# Nanobody variants against a Helicobacter nuclear transport factor 2 family protein

The target was a nuclear transport factor 2 family protein from Helicobacter: MTNISEYEAIIEVINTYLKGANSGKSELMKPAFANNAIMQGTNKDGSIVSGSIENLYKVIDESGEAKGAKSHIDVLYIGESIASVRVMIENWHGLHFTDLHQLFKSNGQWKIVAKAYHTH

The starting nanobody, numbered sequentially like the target, was: DVQLVESGGGLVQAGGSLRLSCAASGFTVSDVNLYWGRQAPGKGREWVSFIFRLLAWKAYASSVKGRFTISRDNAKNTLYLQMNNLKPEDTALYYCAKAKRGKDPEADSWGQGTQVTVSS

Backbone model:
């Protein structure tokens, strides 16, 4: 049975990701991700992004602060070692995303291992 | 040195279309984040569209989303702004720039601009 503290830990991982994204500083979001995390997404023109989470870090470092961005976190599933979270993001530098994050718990710590996103 | 030269402006009736070009020299358009902005008489500068060098993310101001399309042609080292369904409110001097971070254009990379005038 998942308890409230596990739920709150998962939310804090996602908040760590969002803090980095909104500040334009990948160093702040790196603790949320596994070292070998992957990211895949579809751009509005239909093109596909696929590769290492390092690609996100690079674009975040070039983005600058996103003062008007809003987000909402929906935890879709929590198990003993895996979790799935949906994040809705509005007005991140004029962009709108829906993220799906897959998390894995290892050595007592939750980390994002895969990010998939849709650009609206 | 870095230069950006805008062209393609003109007088057009409401509902019409124009394609703006921004020819770059002194750098490769695929290596930098690129920005279209505009300034109407008596108003401050506003961002119109932005293209990230990474992940092919393209952002638009809410006032132009769905009507304007930013693109680049790496072979011609040129940035474009396709403007459809133009409105009198789109009347402005349009300029392009390298974007240092997000929507923060580099002050010394701005071109002279190209005038777009939309009549009713």
């Amino acid at each position: 049975m998942t308890n409230i503290s596990e739920y709150e830990a998962i939310i804090e991982v996602i908040n760590t990701y969002l803090k980095g994204a909104n500040s334009g500083k990948s160093e702040l979001m790196k603790p949320a991700f596994a070292n070998n995390a992957i990211m895949q997404g579809t751009n509005k023109d239909g093109s596909i992004v696929s590769g290492s989470i390092e690609n996100l870090y690079k674009v975040i470092d070039e983005s600058g602060e996103a003062k008007g961005a809003k987000s909402h976190i929906d935890v879709l599933y929590i198990g003993e070692s895996i979790a799935s979270v949906r994040v809705m993001i509005e007005n991140w530098h004029g962009l709108h995303f829906t993220d799906l994050h897959q998390l894995f718990k290892s050595n007592g710590q939750w980390k994002i291992v895969a990010k998939a996103y849709h650009t609206h | 040195d870095v230069q950006l030269v805008e062209s393609g402006g003109g007088l057009v009736q409401a509902g019409g279309s124009l394609r703006l070009s921004c020819a770059a020299s002194g750098f490769t358009v695929s290596d930098v984040n690129l920005y279209w902005g505009r300034q109407a008489p008596g108003k401050g500068r506003e961002w119109v569209s932005f293209i990230f060098r990474l992940l092919a993310w393209k952002a638009y101001a809410s006032s132009v989303k769905g009507r304007f399309t930013i693109s680049r042609d790496n072979a011609k080292n040129t940035l474009y702004l396709q403007m459809n369904n133009l409105k009198p409110e789109d009347t402005a001097l349009y300029y392009c720039a390298k974007a240092k971070r997000g929507k923060d254009p580099e002050a010394d990379s701005w071109g002279q601009g190209t005038q777009v005038t939309v009549s009713s």

Every structure and outcome here reflects a computational prediction of the interface, and none was measured in the lab.

1. The first edit was R101L, in CDR3, where Arg101 hydrogen-bonded to the backbone of target Gly24 and Asp61 and lay against Gly64. Relative to the starting baseline, R101L made the predicted interaction much weaker. The variant had no reliable placement on the target and was dropped. Leucine's side chain cannot donate hydrogen bonds, so it probably had little to offer this patch of exposed backbone.

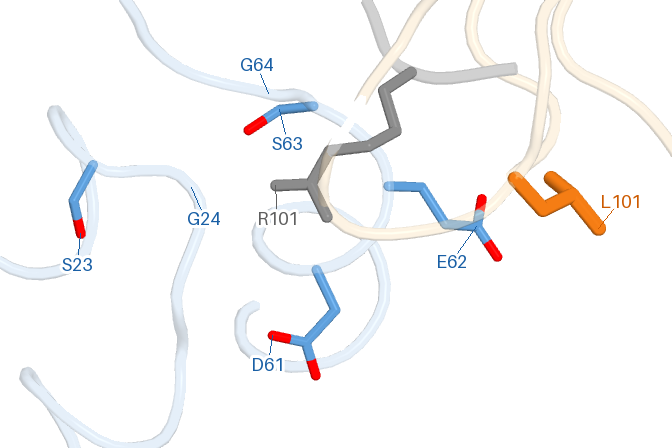
R101L near target Gly24, Asp61 and Gly64, with the old side chain in gray, the new one in orange and target residues in blue. Only one of the repeated predictions is pictured each time, with dashes for its possible hydrogen bonds; the text goes by what most predictions agree on, which may be fewer bonds.

2. F52M and A59V came together in CDR2. Phe52 rested on target Val59, Ser63 and Trp92, and Ala59 on target Leu95. I'd call the pair a heavy loser for predicted binding. No convincing complex emerged, and the baseline stayed. Losing the flat ring or crowding a close contact with branched valine could each have been responsible.

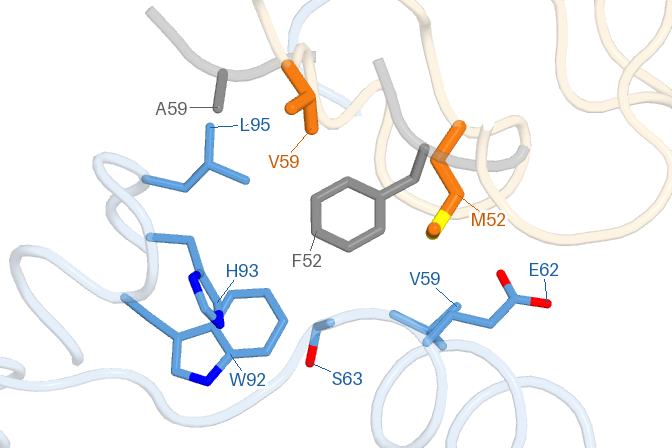
F52M and A59V with target Val59, Ser63, Trp92 and Leu95.

3. A56G and K58I changed two CDR2 residues at the fringe of the interface: Ala56 grazed target Asn43, and Lys58 grazed target Asp45 and Leu95. The modelled complex bearing both was likely tighter than the baseline's, and both were carried forward. Gly56 and Ile58 still made only glancing contact, but binder Phe52 gained target Leu95 and binder Ala59 gained target Gly94. Binder Asn33 shifted its hydrogen bond to the backbone of target Glu62. The loop may have seated better, though neither edit could be credited alone.

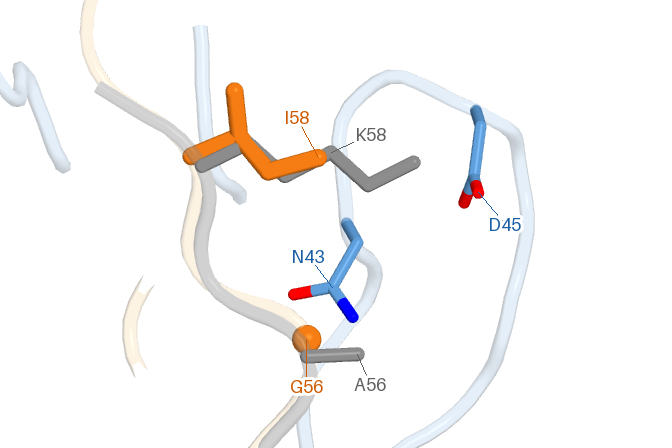
A56G and K58I with target Asn43 and Asp45.

4. L55R replaced a CDR2 leucine that lay against target Val49 and Val59 while its backbone hydrogen-bonded to target Asn43. Compared with the baseline, the edit greatly weakened the computed interaction. The binder could no longer be placed with confidence, plausibly because two valines offer nothing to compensate a partly buried charge.

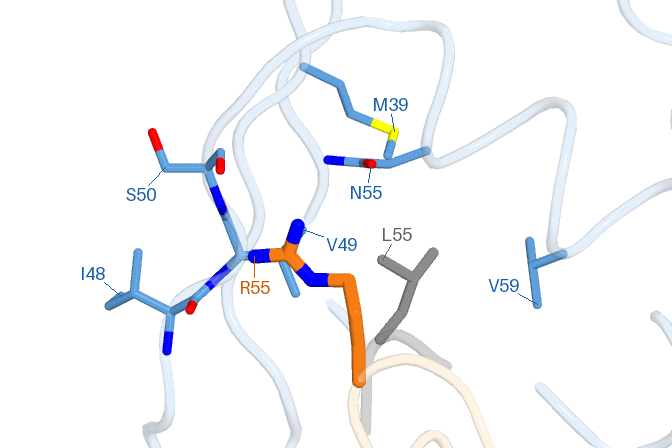
L55R with target Met39, Val49 and Val59.

5. Next door, L54R altered a leucine that leaned on Lys58 and Val59 of the target's helix. On the prediction, I'd call this a loser by a wide margin. There was no dependable pose to inspect, but arginine would have traded a compact nonpolar contact for a positive charge close to the target's lysine.

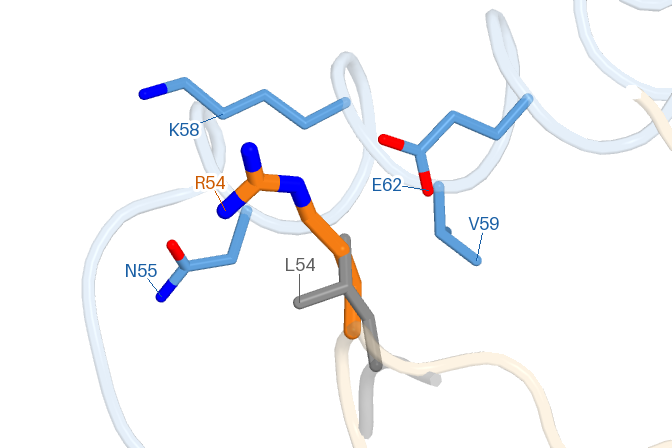
L54R with target Lys58, Val59 and Glu62.

6. F52Y added a hydroxyl to the binder ring that now sat among target Val59, Ser63, Trp92, His93 and Leu95. The complex bearing it was predicted to be far looser than the baseline's. Its geometry was uncertain, and Phe52 stayed. My guess is that the tip of the ring had neither room nor a hydrogen-bonding partner for the hydroxyl.

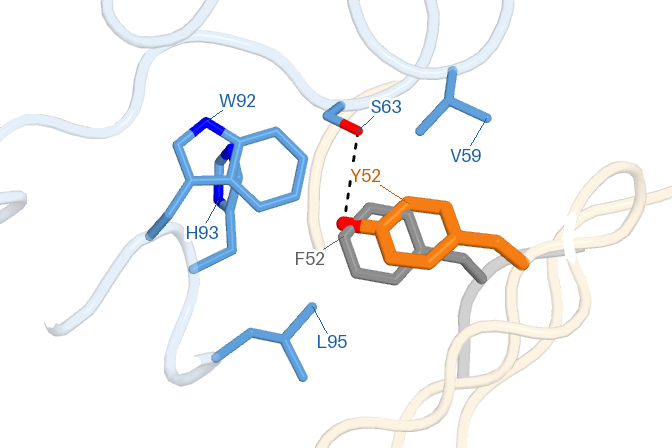
F52Y with target Val59, Ser63, Trp92, His93 and Leu95.

7. L54E and L55Y changed both CDR2 leucines, which between them covered target Val49, Lys58 and Val59. Relative to the baseline, the pair made the modelled interaction much weaker. No trustworthy arrangement resulted. Glutamate might in principle have paired with target Lys58, but a charge and a bulky phenol together probably suited the valine surface poorly. Their separate effects were unresolved.

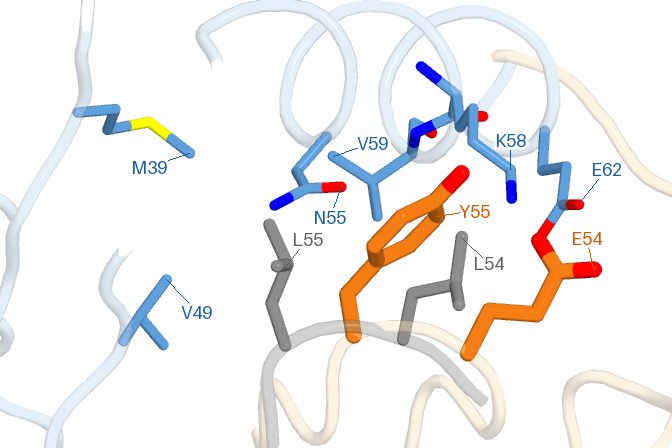
L54E and L55Y with target Val49, Lys58 and Val59.

8. F52W returned to the phenylalanine lying between target Val59 and Ser63 and the Trp92, His93 and Leu95 cluster. I'd call it a winner for predicted binding, and it joined the baseline. Trp52 kept all those neighbours and now hydrogen-bonded to Ser63. Elsewhere, binder Asn33 switched back from the backbone of target Glu62 to its side chain, and binder Ala59 lost target Gly94. The indole likely preserved aromatic packing while presenting a donor in a useful place, which tyrosine apparently could not.

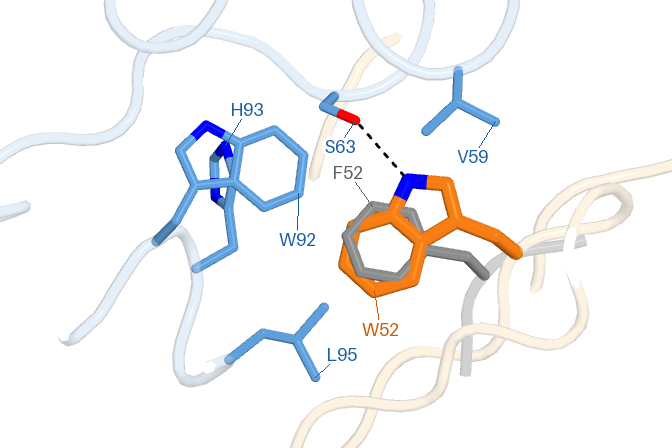
F52W with target Val59, Ser63, Trp92, His93 and Leu95.

9. G56I put a branched side chain on the CDR2 glycine that only brushed target Asn43. The resulting complex was expected to be much looser than the baseline's. It had no well-defined pose, and so faint an original contact did not explain the loss. Since alanine and glycine had both been accommodated, I suspect isoleucine was too bulky or strained the loop.

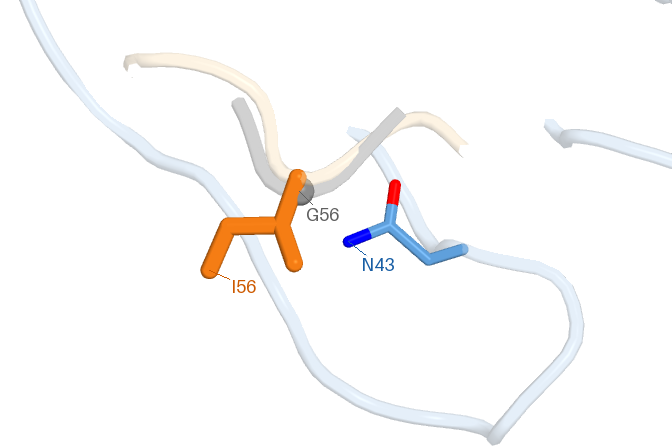
G56I beside target Asn43.

10. This step combined N33R in CDR1 with R101Q in CDR3. Asn33 hydrogen-bonded to target Glu62, and Arg101 to the backbone of target Gly24. Against the baseline, the two edits made the predicted interaction far weaker. Both bonds gave way to simple packing, Arg33 on target Ser63 and Gln101 on Glu62. Binder Trp52 also reached Glu62, but binder Gly102 lost its backbone bond to that residue. The missing hydrogen bonds probably mattered, though the blame could not be divided between the edits.

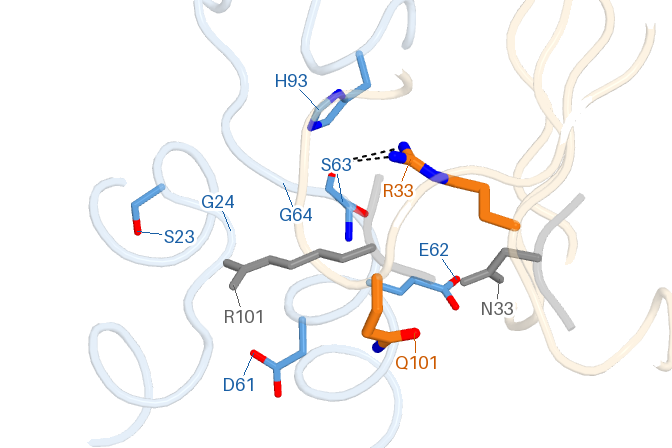
N33R and R101Q with target Gly24, Glu62 and Ser63.

11. D104L replaced a CDR3 aspartate that had no consistent contact with the target. The computed complex was likely tighter than the baseline's, and the edit was kept. Leu104 lay against target Ser63 and formed a backbone-to-backbone hydrogen bond with it. Binder Ala59 and framework Trp47 both gained target Gly94, while binder Asn33, Trp52 and Leu55 lost contacts with target Glu62, Trp92 and Met39, respectively. Removing a negative charge may have let CDR3 approach this acidic stretch, with leucine adding some packing.

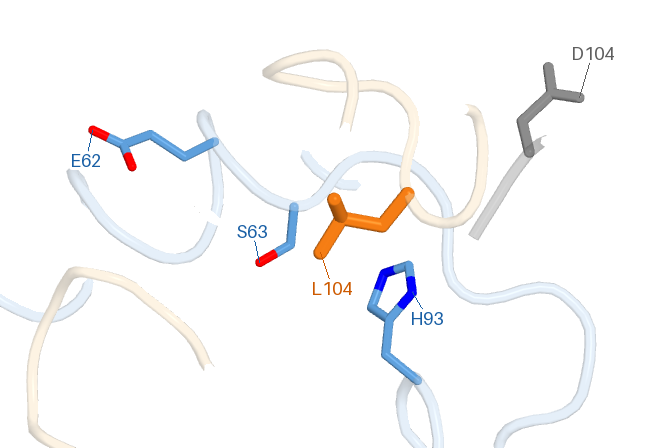
D104L with target Glu62, Ser63 and His93.

12. G102K and L104N changed the two CDR3 residues whose backbones bonded to those of target Glu62 and Ser63, respectively. I'd call the combination a severe loser for modelled binding. The binder found no secure position. Backbone bonds depend on loop shape, so lysine may have disturbed a conformation that needed glycine, or asparagine may have sacrificed leucine's packing.

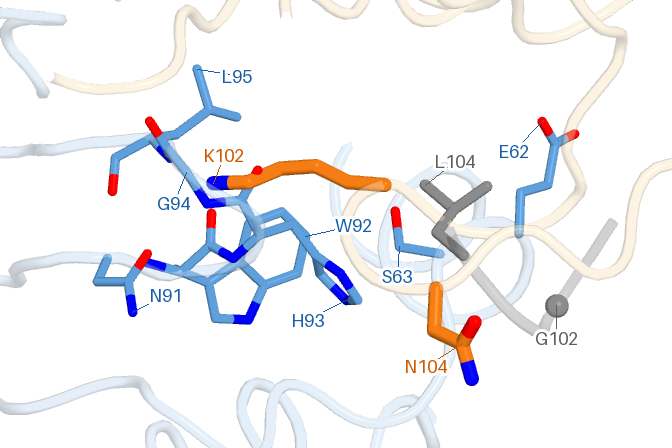
G102K and L104N with target Glu62, Ser63 and His93.

13. L54F and L55T enlarged the leucine on target Lys58 and Val59 and shortened the one on target Val49 and Val59. Relative to the baseline, they weakened the predicted interaction sharply. Without a credible pose, I can only infer that the patch was sensitive to shape or polarity, since neither edit introduced a charge.

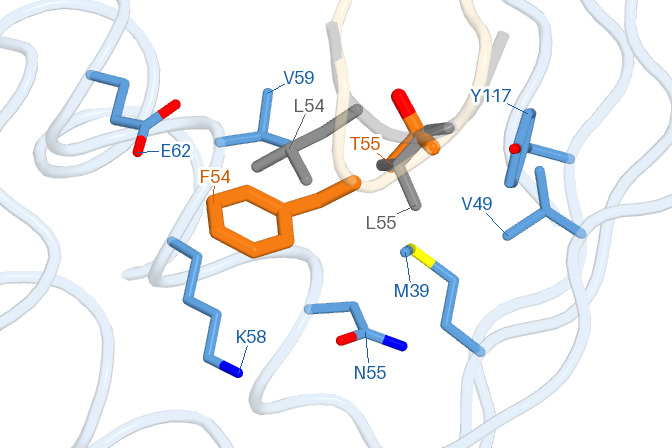
L54F and L55T with target Val49, Lys58 and Val59.

14. L54T changed only the leucine lying on target Lys58 and Val59. In the prediction, the complex bearing it was likely looser than the baseline's, so leucine stayed. Thr54 hydrogen-bonded to target Glu62 in place of that packing, and binder Leu55 picked up target Asn55. The new polar bond, which must compete with water, apparently did not repay the lost nonpolar contact.

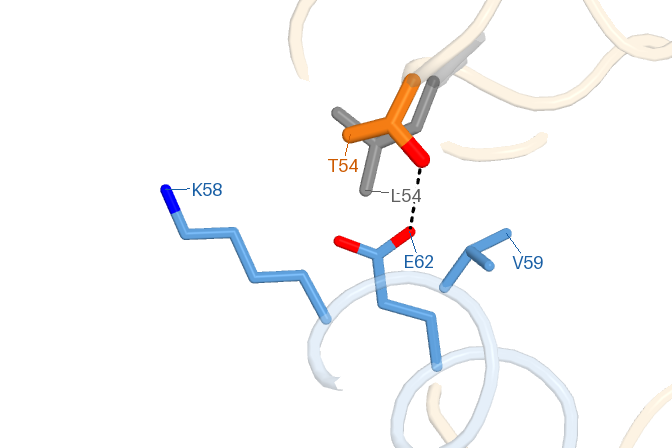
L54T with target Lys58, Val59 and Glu62.

15. W52Q removed the indole that touched target Val59, His93 and Leu95 and hydrogen-bonded to Ser63. For computed binding, I'd call it a loser, and a large one. The variant lacked a reliable binding mode. Glutamine can also donate a hydrogen bond, so the broad aromatic surface was probably much of what tryptophan supplied.

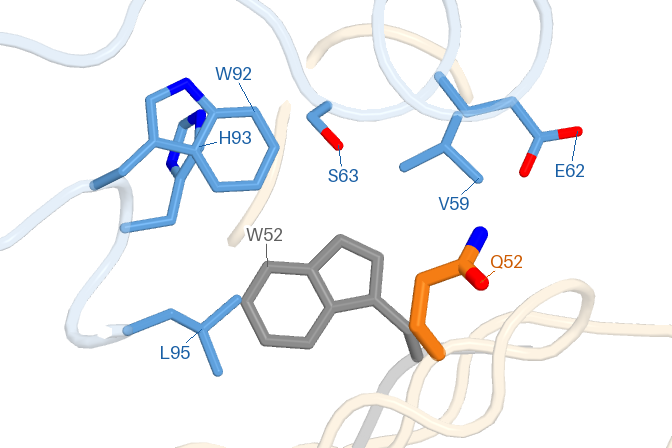
W52Q with target Val59, Ser63, His93 and Leu95.

16. L104G stripped the side chain from the CDR3 residue that both packed against target Ser63 and bonded to its backbone. Compared with the baseline, it made the modelled interaction weaker. Gly104 retained the backbone bond but not the packing, and binder Trp52 lost target Val59. This suggested that leucine did more than remove aspartate's charge, perhaps steadying the loop as well as adding contact.

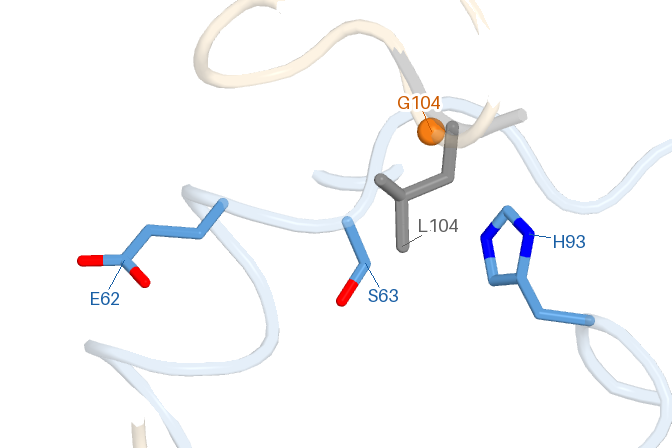
L104G with target Glu62, Ser63 and His93.

17. A59G deleted the methyl group of the CDR2 alanine nestled against target Gly94 and Leu95. The complex was predicted to be much looser than the baseline's. No pose could be assigned with confidence. The methyl may have filled a small gap against the target's loop, and glycine may also have made the binder's backbone too flexible.

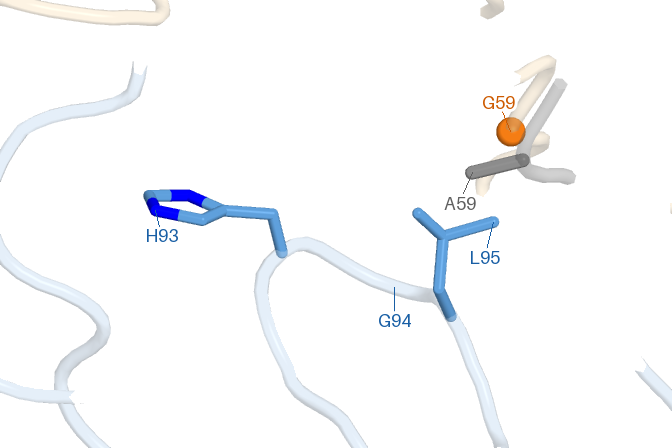
A59G with target His93, Gly94 and Leu95.

18. W57I replaced a CDR2 tryptophan that contacted target Val59, Trp92, Leu95, Phe97 and Tyr117 and hydrogen-bonded to that tyrosine. I'd call it a loser for predicted binding, and it was not kept. Ile57 reached only Val59. Binder Leu55 gained target Asn55 and the backbone of binder Gly56 bonded to target Asn43, but binder Trp52 and Ala59 lost target Val59 and Gly94, respectively. Isoleucine was presumably too small to span this largely aromatic pocket.

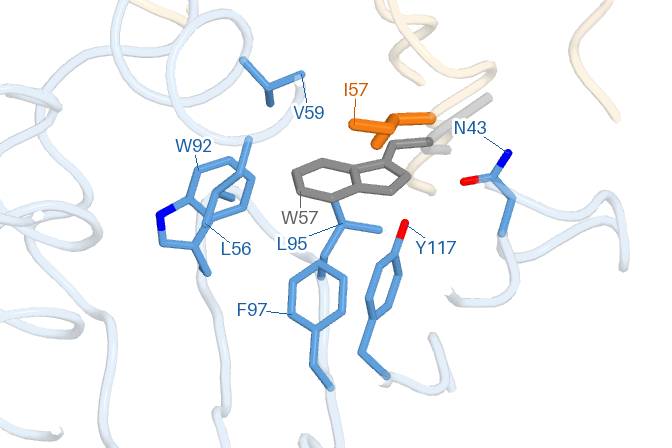
W57I with target Val59, Trp92, Leu95, Phe97 and Tyr117.

The best design was the baseline set at step 11, carrying F52W, A56G, K58I and D104L. It had a confidently modelled interface and was predicted to bind far better than the start.

Its sequence was: DVQLVESGGGLVQAGGSLRLSCAASGFTVSDVNLYWGRQAPGKGREWVSFIWRLLGWIAYASSVKGRFTISRDNAKNTLYLQMNNLKPEDTALYYCAKAKRGKLPEADSWGQGTQVTVSS

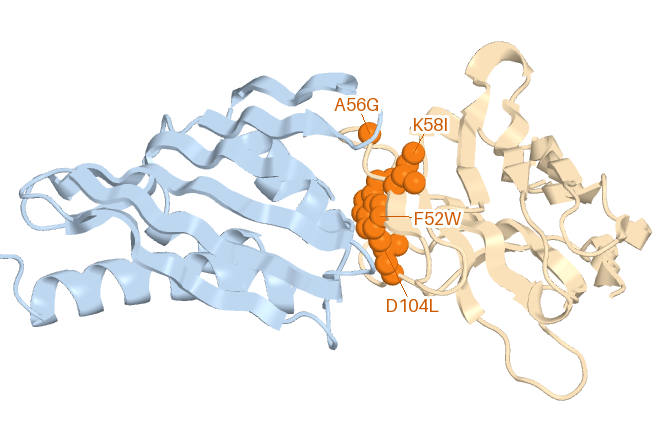
The whole final complex, with the target in pale blue, the binder in pale orange and the side chains that differ from the start as orange spheres.

The predictions favored a hydrophobic CDR2 fitted closely around target Val59 and Leu95. Tryptophan did best at binder positions 52 and 57, each combining broad packing with a hydrogen bond, to target Ser63 and Tyr117 respectively. Leucines at binder positions 54 and 55 covered target Val49, Lys58 and Val59. Position 59 of the binder preferred alanine, and position 56 a small residue, though glycine's benefit there was seen only together with binder Ile58.

Along target Glu62 and Ser63, the favored design used backbone hydrogen bonds from CDR3 Gly102 and Leu104, with the leucine side chain adding contact. Binder Arg53, never edited, formed a salt bridge with target Glu62. Binder Arg101 ended up against the same glutamate and looked worth keeping, although it was tested only in earlier baselines, where it bonded to target backbone.

The predictions argued against charged or small polar residues in place of the two CDR2 leucines, tyrosine or glutamine at binder position 52, a bulky branched residue at 56, and trimming the binder's side chains at 57, 59 or 104. A new hydrogen bond appeared to help when the packing around it was preserved, as with binder Trp52, but not when it replaced that packing, as with binder Thr54.